The binder covered a mostly helical surface on a PIN domain-containing protein from Thermodesulfobacteriota, where a patch of hydrophobic side chains lay among acidic and basic ones.

Target sequence: MSDSRVFVDTNIFLYAALEDDFQQGKRAGAVNLLKGITDKLVYVNTQVLHEFYSIMLRHGASDEAIHDRLNAIIGETKVSVITVKTVKRCWDIRMKYRYNYWDCLILASALEHDCGILYTEDLQNGQIIEKTLKIVNPFVS

Starting nanobody (VHH) sequence: EVQLVESGGGLVQTGDSLRLSCAASGSGVNPYIMAWFRQAPGKQRELVARVRRGGPPEYADFAKVRFTISRDTAKQTVYLQMSSLRPEDTAVYYCAVTQFFGEYWGQGTQVTVSS

Computed backbone of the complex, before any changes:
């Protein structure tokens, strides 16, 4: 509802962190997005932290480098904890929308904190969830 | 945009002291880490020292005794006090900061220690 509260999905942070000459500018786009929202209340959840760690390890990042980036994310965002209430809301979203389960858990967290925007590549750009949360894919027009 | 302004490099003699500084400025500046790295000709870039927000200074082994890093959070500035300089300290010294959108590096400042 408020566009002053935004939720950022894992793939945005991954694009900003990973070197990939074949990403066709997605790194620059992710970095520019993150710079552009520093004045907002930026939310992530603990799933974002876990996914970031796991995927960065697969790409050969050291534990120390991953810790430094995650601690920066933790210090510059509101990290929501996934509770049983969050999980049950995720189930309701899954039944209603039939998205991938992990995307539903992200949506549940974003809705729980009254975020107006979810930045992600994985869902349909422009869709409005529960009349309050707009999906924005920063890599499409 | 985040900008790093480094100063304090130069030519000094063995045994001298030198103080490097690096100020981070721009919209959205709130570094988690402020650090100094160095790169001597033909060598790999190496950490000298760093300060994480709210954490104690951390040093490479070669720097523990002779160098002191400090951070002024109000000015978003990091300092490296180098004492008892040796010719092997000759390098380009780089300021680096880490925020959630990535690492950002200064242009580097040359420190040359003559014997």
């Amino acid at each position: 509802m408020s566009d002053s509260r935004v939720f950022v999905d894992t793939n945005i942070f991954l694009y900003a962190a990973l070197e990939d000459d074949f990403q066709q500018g997605k790194r620059a786009g992710a970095v520019n997005l993150l710079k552009g929202i520093t004045d907002k209340l930026v939310y992530v959840n603990t799933q974002v932290l876990h996914e970031f760690y796991s995927i960065m390890l697969r790409h050969g990042a050291s534990d120390e480098a991953i810790h430094d980036r995650l601690n920066a994310i933790i210090g510059e965002t509101k990290v929501s904890v996934i509770t049983v209430k969050t999980v049950k809301r995720c189930w309701d979203i899954r039944m209603k929308y039939r998205y991938n389960y992990w995307d539903c858990l992200i949506l549940a967290s974003a809705l729980e904190h009254d975020c107006g925007i979810l930045y992600t590549e994985d869902l349909q750009n422009g869709q409005i969830i529960e009349k309050t949360l707009k999906i924005v894919n920063p890599f499409v027009s | 945009e985040v900008q790093l302004v480094e100063s304090g490099g130069g030519l000094v003699q063995t045994g001298d002291s030198l103080r490097l500084s690096c100020a981070a400025s721009g919209s959205g500046v709130n570094p988690y880490i402020m650090a100094w790295f160095r790169q001597a000709p033909g060598k790999q870039r190496e950490l000298v020292a760093r300060v994480r927000r709210g954490g104690p200074p951390e040093y490479a082994d070669f720097a523990k005794v002779r160098f002191t890093i400090s951070r002024d959070t109000a000015k978003q500035t990091v300092y490296l006090q180098m004492s008892s300089l040796r010719p092997e300290d000759t390098a380009v010294y780089y300021c680096a900061v880490t925020q959630f959108f990535g690492e950002y590096w200064g242009q580097g400042t040359q420190v040359t220690v003559s014997s």

Residues are numbered sequentially along each chain, not by an antibody scheme. Binding was never measured, and every structure and outcome described here was computed.

At the start, the binder's CDR3 placed F100 against target L34, T38, A72, I73, E76 and T77, and F101 against target L34, K35 and T38. Binder Q99 and the F100 backbone hydrogen-bonded to target E76. In CDR1, Y32 lay on target N71 and A72, hydrogen-bonding to the former, and I33 rested on target D68. In CDR2, R52 formed salt bridges with target E64 and D68, while binder E58 sat near the like charge of target E64.

## Step 1: positions 52 and 100

The predicted effect of R to I at position 52 and F to W at position 100 on binding was positive. Binder I52 gave up the arginine's salt bridges. The larger ring of W100 reached target F13, I37 and V42, while losing target T38 and the backbone hydrogen bond. Target E76 also traded its bond with binder Q99 for a salt bridge with binder R53. Broader hydrophobic packing may have outweighed the losses, though neither replacement was tested alone. Both were carried into the running best.

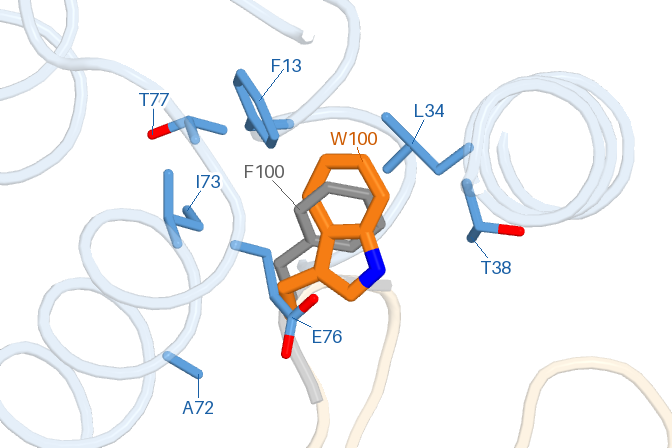
F to W at position 100 near target F13, L34, I73 and E76, with the old side chain gray, the new one orange and target residues blue. Only one of the repeated predictions is pictured each time, with dashes for its possible hydrogen bonds; the discussion ignores those that don't recur across predictions.

## Step 2: positions 32 and 50

Had Y to N at position 32 and R to I at position 50 gone ahead, the running best would have been the better predicted binder. Binder N32 touched target E76 instead of N71 and A72, and I50 lost the salt bridge that R50 had been making with target D68. The nanobody shifted, bringing its G28 and N30 to target T38 while I33 and W100 lost packing. The new contacts apparently did not repay the old.

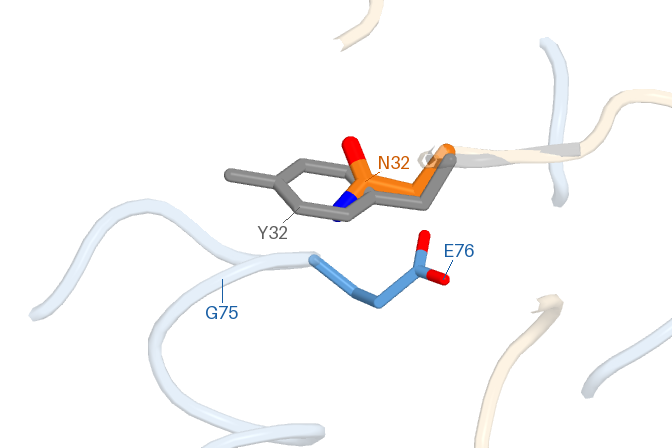
Y to N at position 32 near target G75 and E76, with the old binder laid onto the new pose.

## Step 3: positions 30 and 101

With N to R at position 30 and F to L at position 101, computed binding came out far weaker than for the running best. In CDR1, N30 had only grazed target E76, whereas R30 formed a salt bridge with it and hydrogen-bonded to the target's T38 backbone. Binder L101 still lay against target L34 and K35. These contacts did not explain the drop.

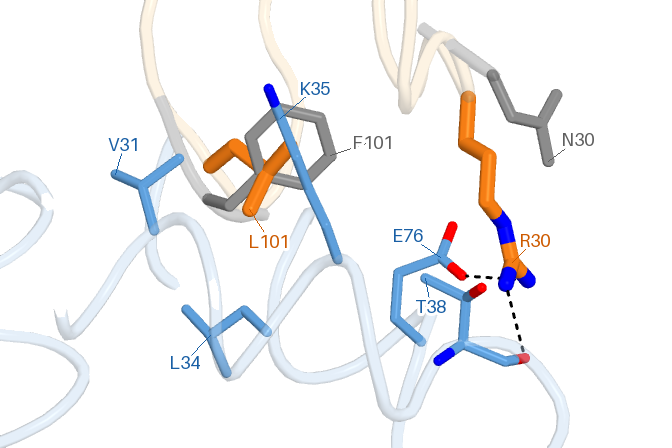
F to L at position 101 and N to R at position 30, with target L34, K35, T38 and E76.

## Step 4: position 53

The modelled interaction of the variant with R to Y at position 53 lost a great deal of strength against the running best. This CDR2 arginine had paired with target E76, and with tyrosine the nanobody could not be placed reliably. A neutral ring cannot form a salt bridge, so the missing charge was a likely cause.

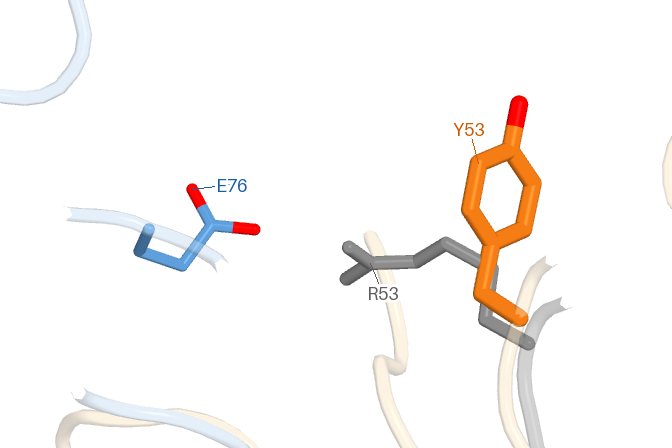
R to Y at position 53 beside target E76.

## Step 5: position 102

Relative to the running best, G to A at position 102 made the predicted interaction far weaker. This CDR3 glycine had only brushed target R69, and the variant's placement was uncertain. The loop may have needed a backbone shape that glycine adopts easily, or lacked room for a side chain.

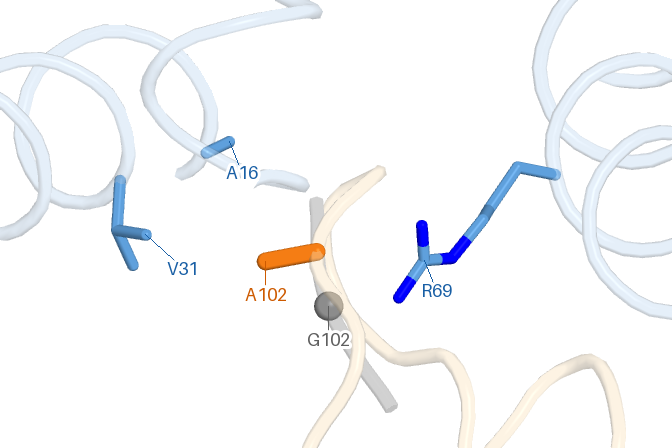
G to A at position 102, with target A16, V31 and R69.

## Step 6: positions 27 and 103

The effect of S to T at position 27 and E to Q at position 103 on computed binding was negative. Either residue at CDR1 position 27 just grazed target K35. In CDR3, E103 had skimmed target A65 and R69, and Q103 skimmed only R69. Neutralizing the glutamate may have removed a loose attraction to that arginine, but such faint contacts settled little.

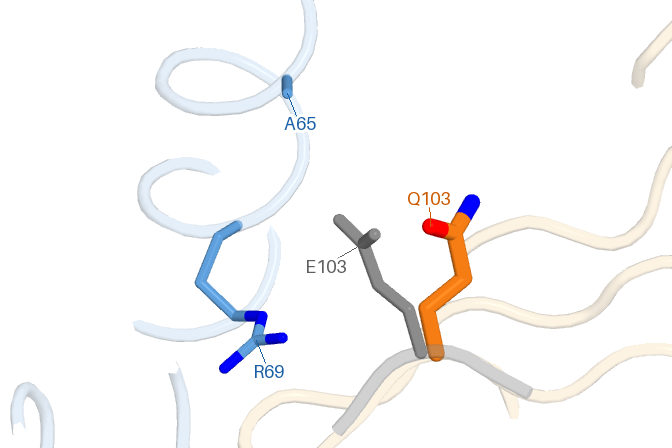
E to Q at position 103 near target A65 and R69.

## Step 7: positions 98 and 103

If T to S at position 98 and E to I at position 103 had been adopted, the running best would have been by far the better binder in the prediction. In CDR3, T98 had rested on target D68, with E103 near target R69. The variant gave no trustworthy arrangement, so the lost methyl group, the lost charge or both could have been responsible.

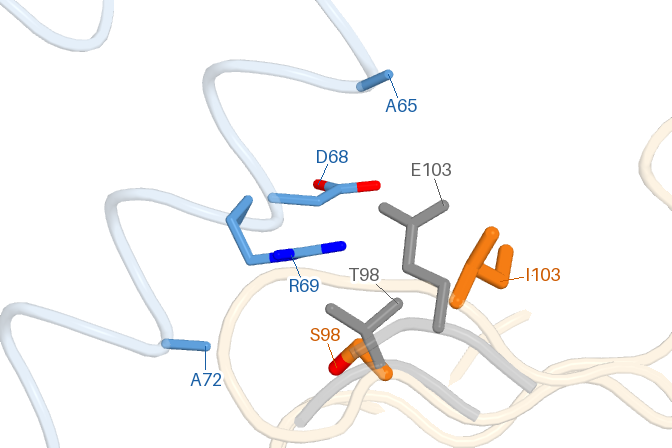
T to S at position 98 and E to I at position 103, laid onto the earlier pose, with target A65, D68, R69 and A72.

## Step 8: positions 101 and 104

With F to I at position 101 and Y to V at position 104, predicted binding came out weaker than for the running best. Binder I101 kept the packing against target L34 and K35, while V104 lost the tyrosine's light touch on target V31. As in step 3, an aliphatic side chain may have covered this helix less well than a flat ring, but a second replacement clouded both comparisons.

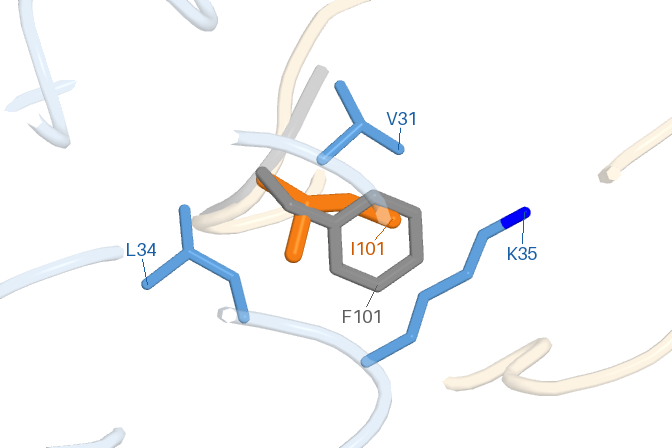
F to I at position 101, with target V31, L34 and K35.

## Step 9: position 32

The interaction made by the variant with V in place of Y at position 32 was predicted to lose strength against the running best. Binder V32 kept target A72 and touched E76, but no longer reached N71. The short, branched side chain probably spanned less of the helix than the ring had.

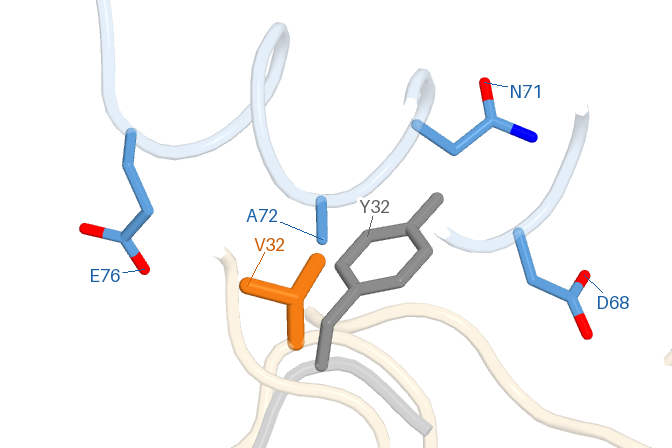
Y to V at position 32, with target D68, N71, A72 and E76.

## Step 10: positions 32 and 102

Relative to the running best, Y to W at position 32 and G to D at position 102 made the modelled interaction far weaker. Binder W32 lay on target A72, G75 and E76, leaving N71, and binder D102 grazed target V31 instead of R69. The nanobody moved: its W100 gained hydrogen bonds to target L34 and E76 but left I37, and its F101 reached target F13. Binder I33 and R50 both let go of target D68. Given step 5, losing the glycine could have been enough, so tryptophan's share remained unclear.

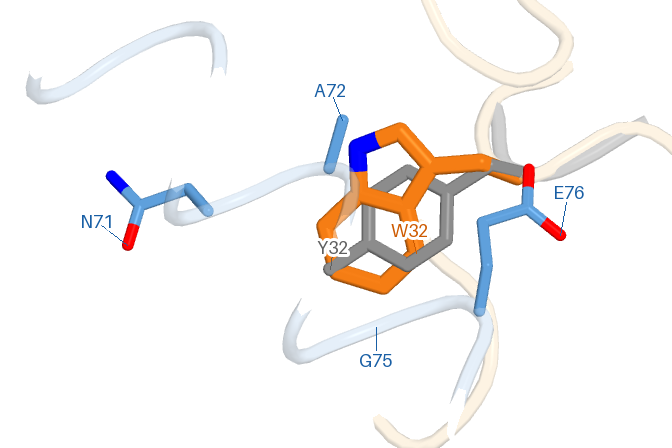
Y to W at position 32 near target N71, A72, G75 and E76, with the old binder laid onto the new pose.

## Step 11: position 104

The expected effect of Y to F at position 104 on binding was neutral. Only a marginal contact with target V31 disappeared, suggesting that the hydroxyl contributed little. The running best kept Y104.

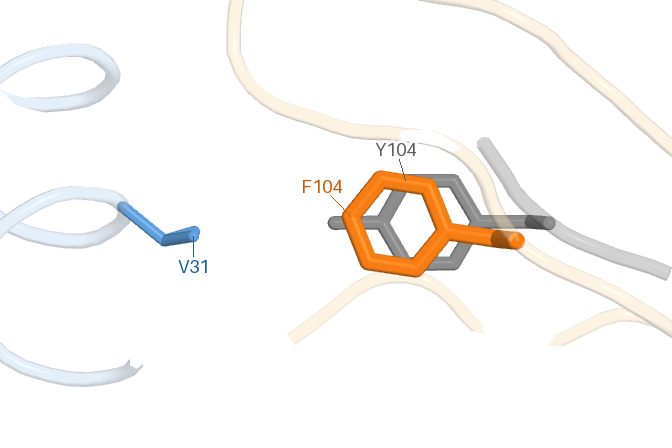
Y to F at position 104 beside target V31.

## Step 12: position 32

Had Y to P at position 32 gone ahead, the running best would have remained the stronger predicted binder. Binder P32 touched only target A72, while neighboring I33 picked up target N71 and A72. That rearrangement seemingly could not replace the ring, and proline may also have constrained CDR1.

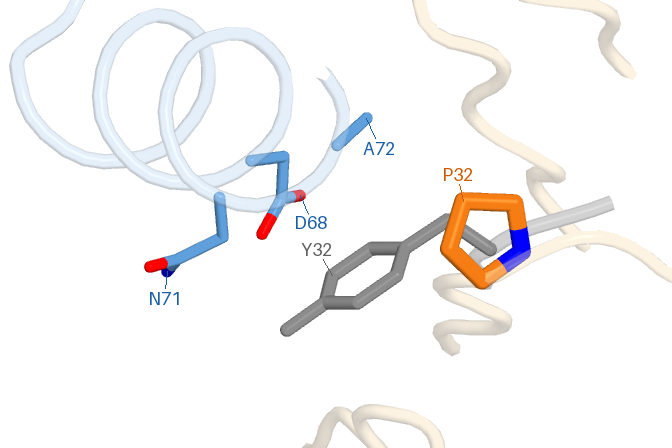
Y to P at position 32, with target D68, N71 and A72.

## Step 13: positions 52 and 100

With I to S at position 52 and W to Y at position 100, computed binding came out stronger than for the running best. Neither residue at 52 held a steady contact. Binder Y100 gave up target I37, V42 and A72, kept F13, L34, I73, E76 and T77, and regained T38. It hydrogen-bonded to the target's L34 backbone and, through its own backbone, to target E76. Binder Y32 also spread onto target G75 and E76, and binder T98 met target R69.

Tyrosine plausibly suited this site by pairing a ring for the hydrophobic patch with a hydroxyl for the backbone, though a polar serine at 52 may also have helped. Both replacements were carried forward.

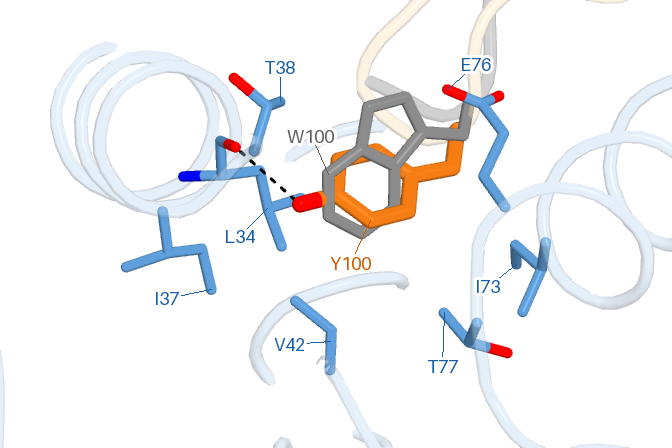
W to Y at position 100 among target L34, T38, I73, E76 and T77.

## Step 14: positions 100 and 103

The predicted interaction of the variant with Y to F at position 100 and E to D at position 103 lost much strength against the running best. No dependable binding arrangement emerged. Binder F100 lacked the hydroxyl for the target's L34 backbone, and D103 shortened the acidic side chain near target R69. Either could have mattered.

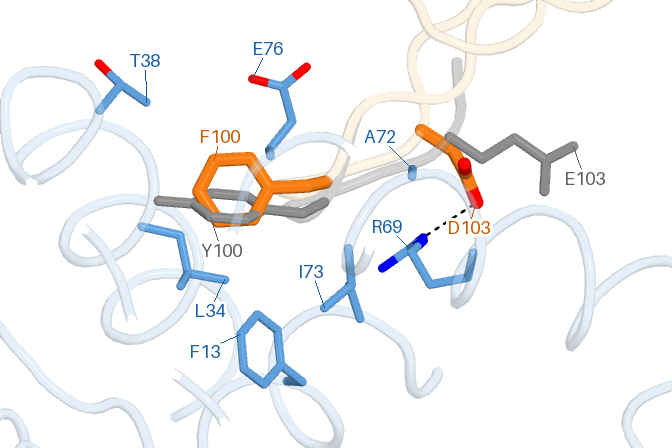
Y to F at position 100 and E to D at position 103, with target F13, L34, R69 and E76.

## Step 15: position 53

Relative to the running best, R to E at position 53 made the computed interaction far weaker. An acid replaced the salt-bridge partner of target E76, and the nanobody's position became uncertain. Repulsion was possible, but neutral tyrosine had also fared badly, making loss of the arginine the simpler explanation.

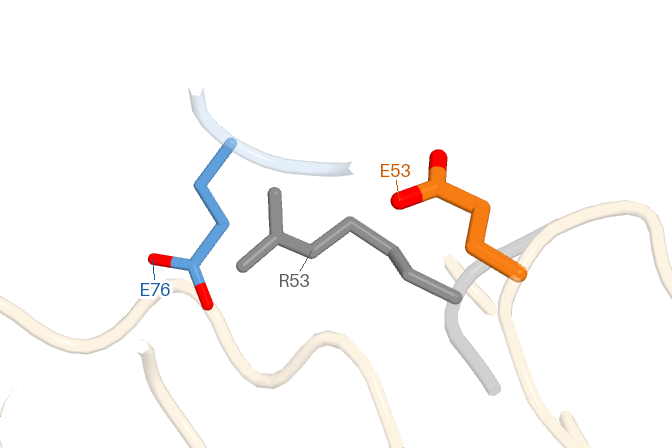
R to E at position 53 beside target E76.

## Step 16: positions 32 and 100

The effect of Y to K at position 32 and Y to D at position 100 on predicted binding was strongly negative. Both rings had lain broadly against the target, and the variant could not be positioned with confidence. Burying aspartate beside target F13, L34 and I73 would probably be costly, although its effect could not be separated from the lysine's.

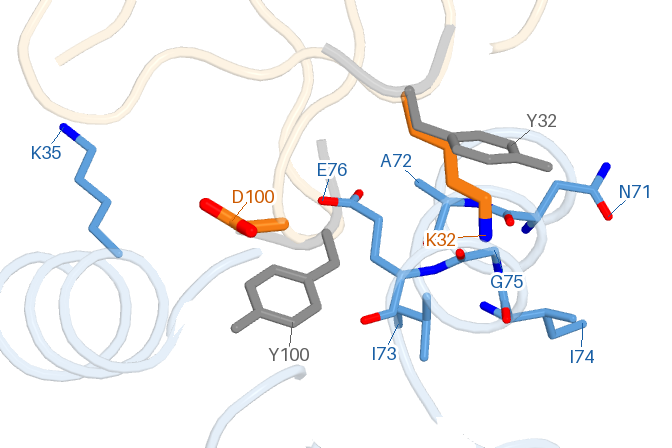
Y to D at position 100 and Y to K at position 32, laid onto the earlier pose, with target K35, N71, A72, I73 and E76.

## Step 17: position 50

Once R to K at position 50 was made, the running best was outperformed as a predicted binder. In CDR2, K50 formed a salt bridge with target D68 just as R50 had, so the contacts did not explain the gain. The slimmer lysine may have fitted more easily. The replacement was carried forward.

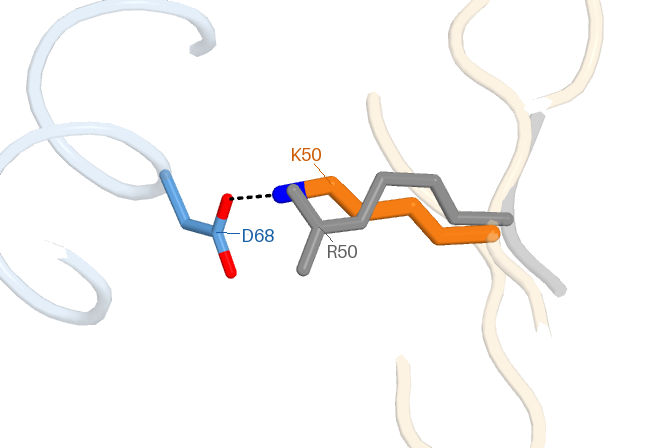
R to K at position 50 beside target D68.

## Step 18: positions 99 and 100

With Q to F at position 99 and Y to F at position 100, modelled binding came out far weaker than for the running best. Binder F99, like the glutamine, only skirted target R69, A72 and E76. Binder F100 gained target A72 but lost F13 and the hydrogen bond to the L34 backbone, and binder T98 left target R69. Together with step 14, this pointed to the tyrosine hydroxyl without isolating it.

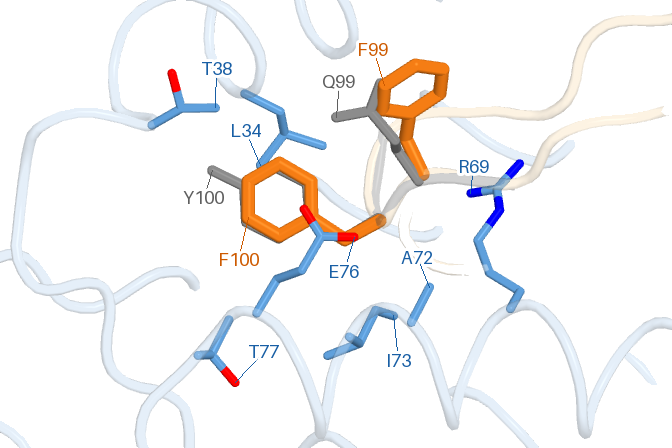
Y to F at position 100 and Q to F at position 99, with target L34, T38, R69, A72, I73 and E76.

## The final design and the target's preferences

The best design overall came from step 17, with a confidently modelled interface and far better predicted binding than the start. It carried R to K at position 50, R to S at position 52 and F to Y at position 100.

Final sequence: EVQLVESGGGLVQTGDSLRLSCAASGSGVNPYIMAWFRQAPGKQRELVAKVSRGGPPEYADFAKVRFTISRDTAKQTVYLQMSSLRPEDTAVYYCAVTQYFGEYWGQGTQVTVSS

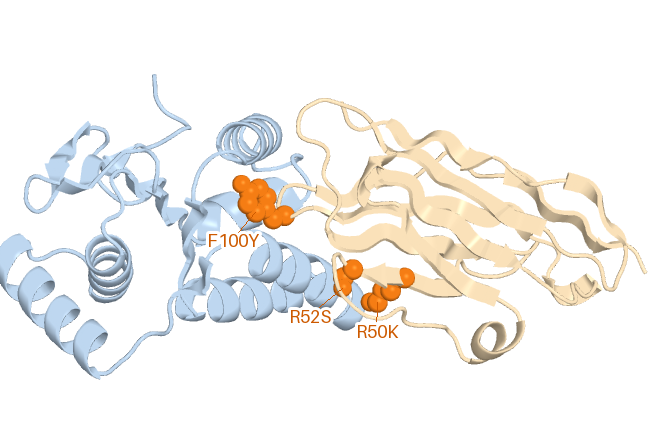
The whole final complex, with the target pale blue, the binder pale orange and side chains that differ from the start as orange spheres.

The predictions favored an aromatic center on the binder: Y100 against target F13, L34 and I73 with a hydrogen bond to the L34 backbone, F101 over target V31, L34 and K35, and Y32 along target N71, A72, G75 and E76. Around it they favored positive charges facing the target's acids, with binder K50 at D68 and binder R53 at E76. Binder I33 and T98 added packing against target D68 and R69, respectively, while position 52 needed no direct contact and position 104 tolerated phenylalanine.

Single replacements argued against losing the binder's R53, enlarging G102, or exchanging Y32 for valine or proline. Paired replacements argued, less conclusively, against removing the hydroxyl or introducing an acid at binder position 100, making 101 aliphatic, or replacing E103.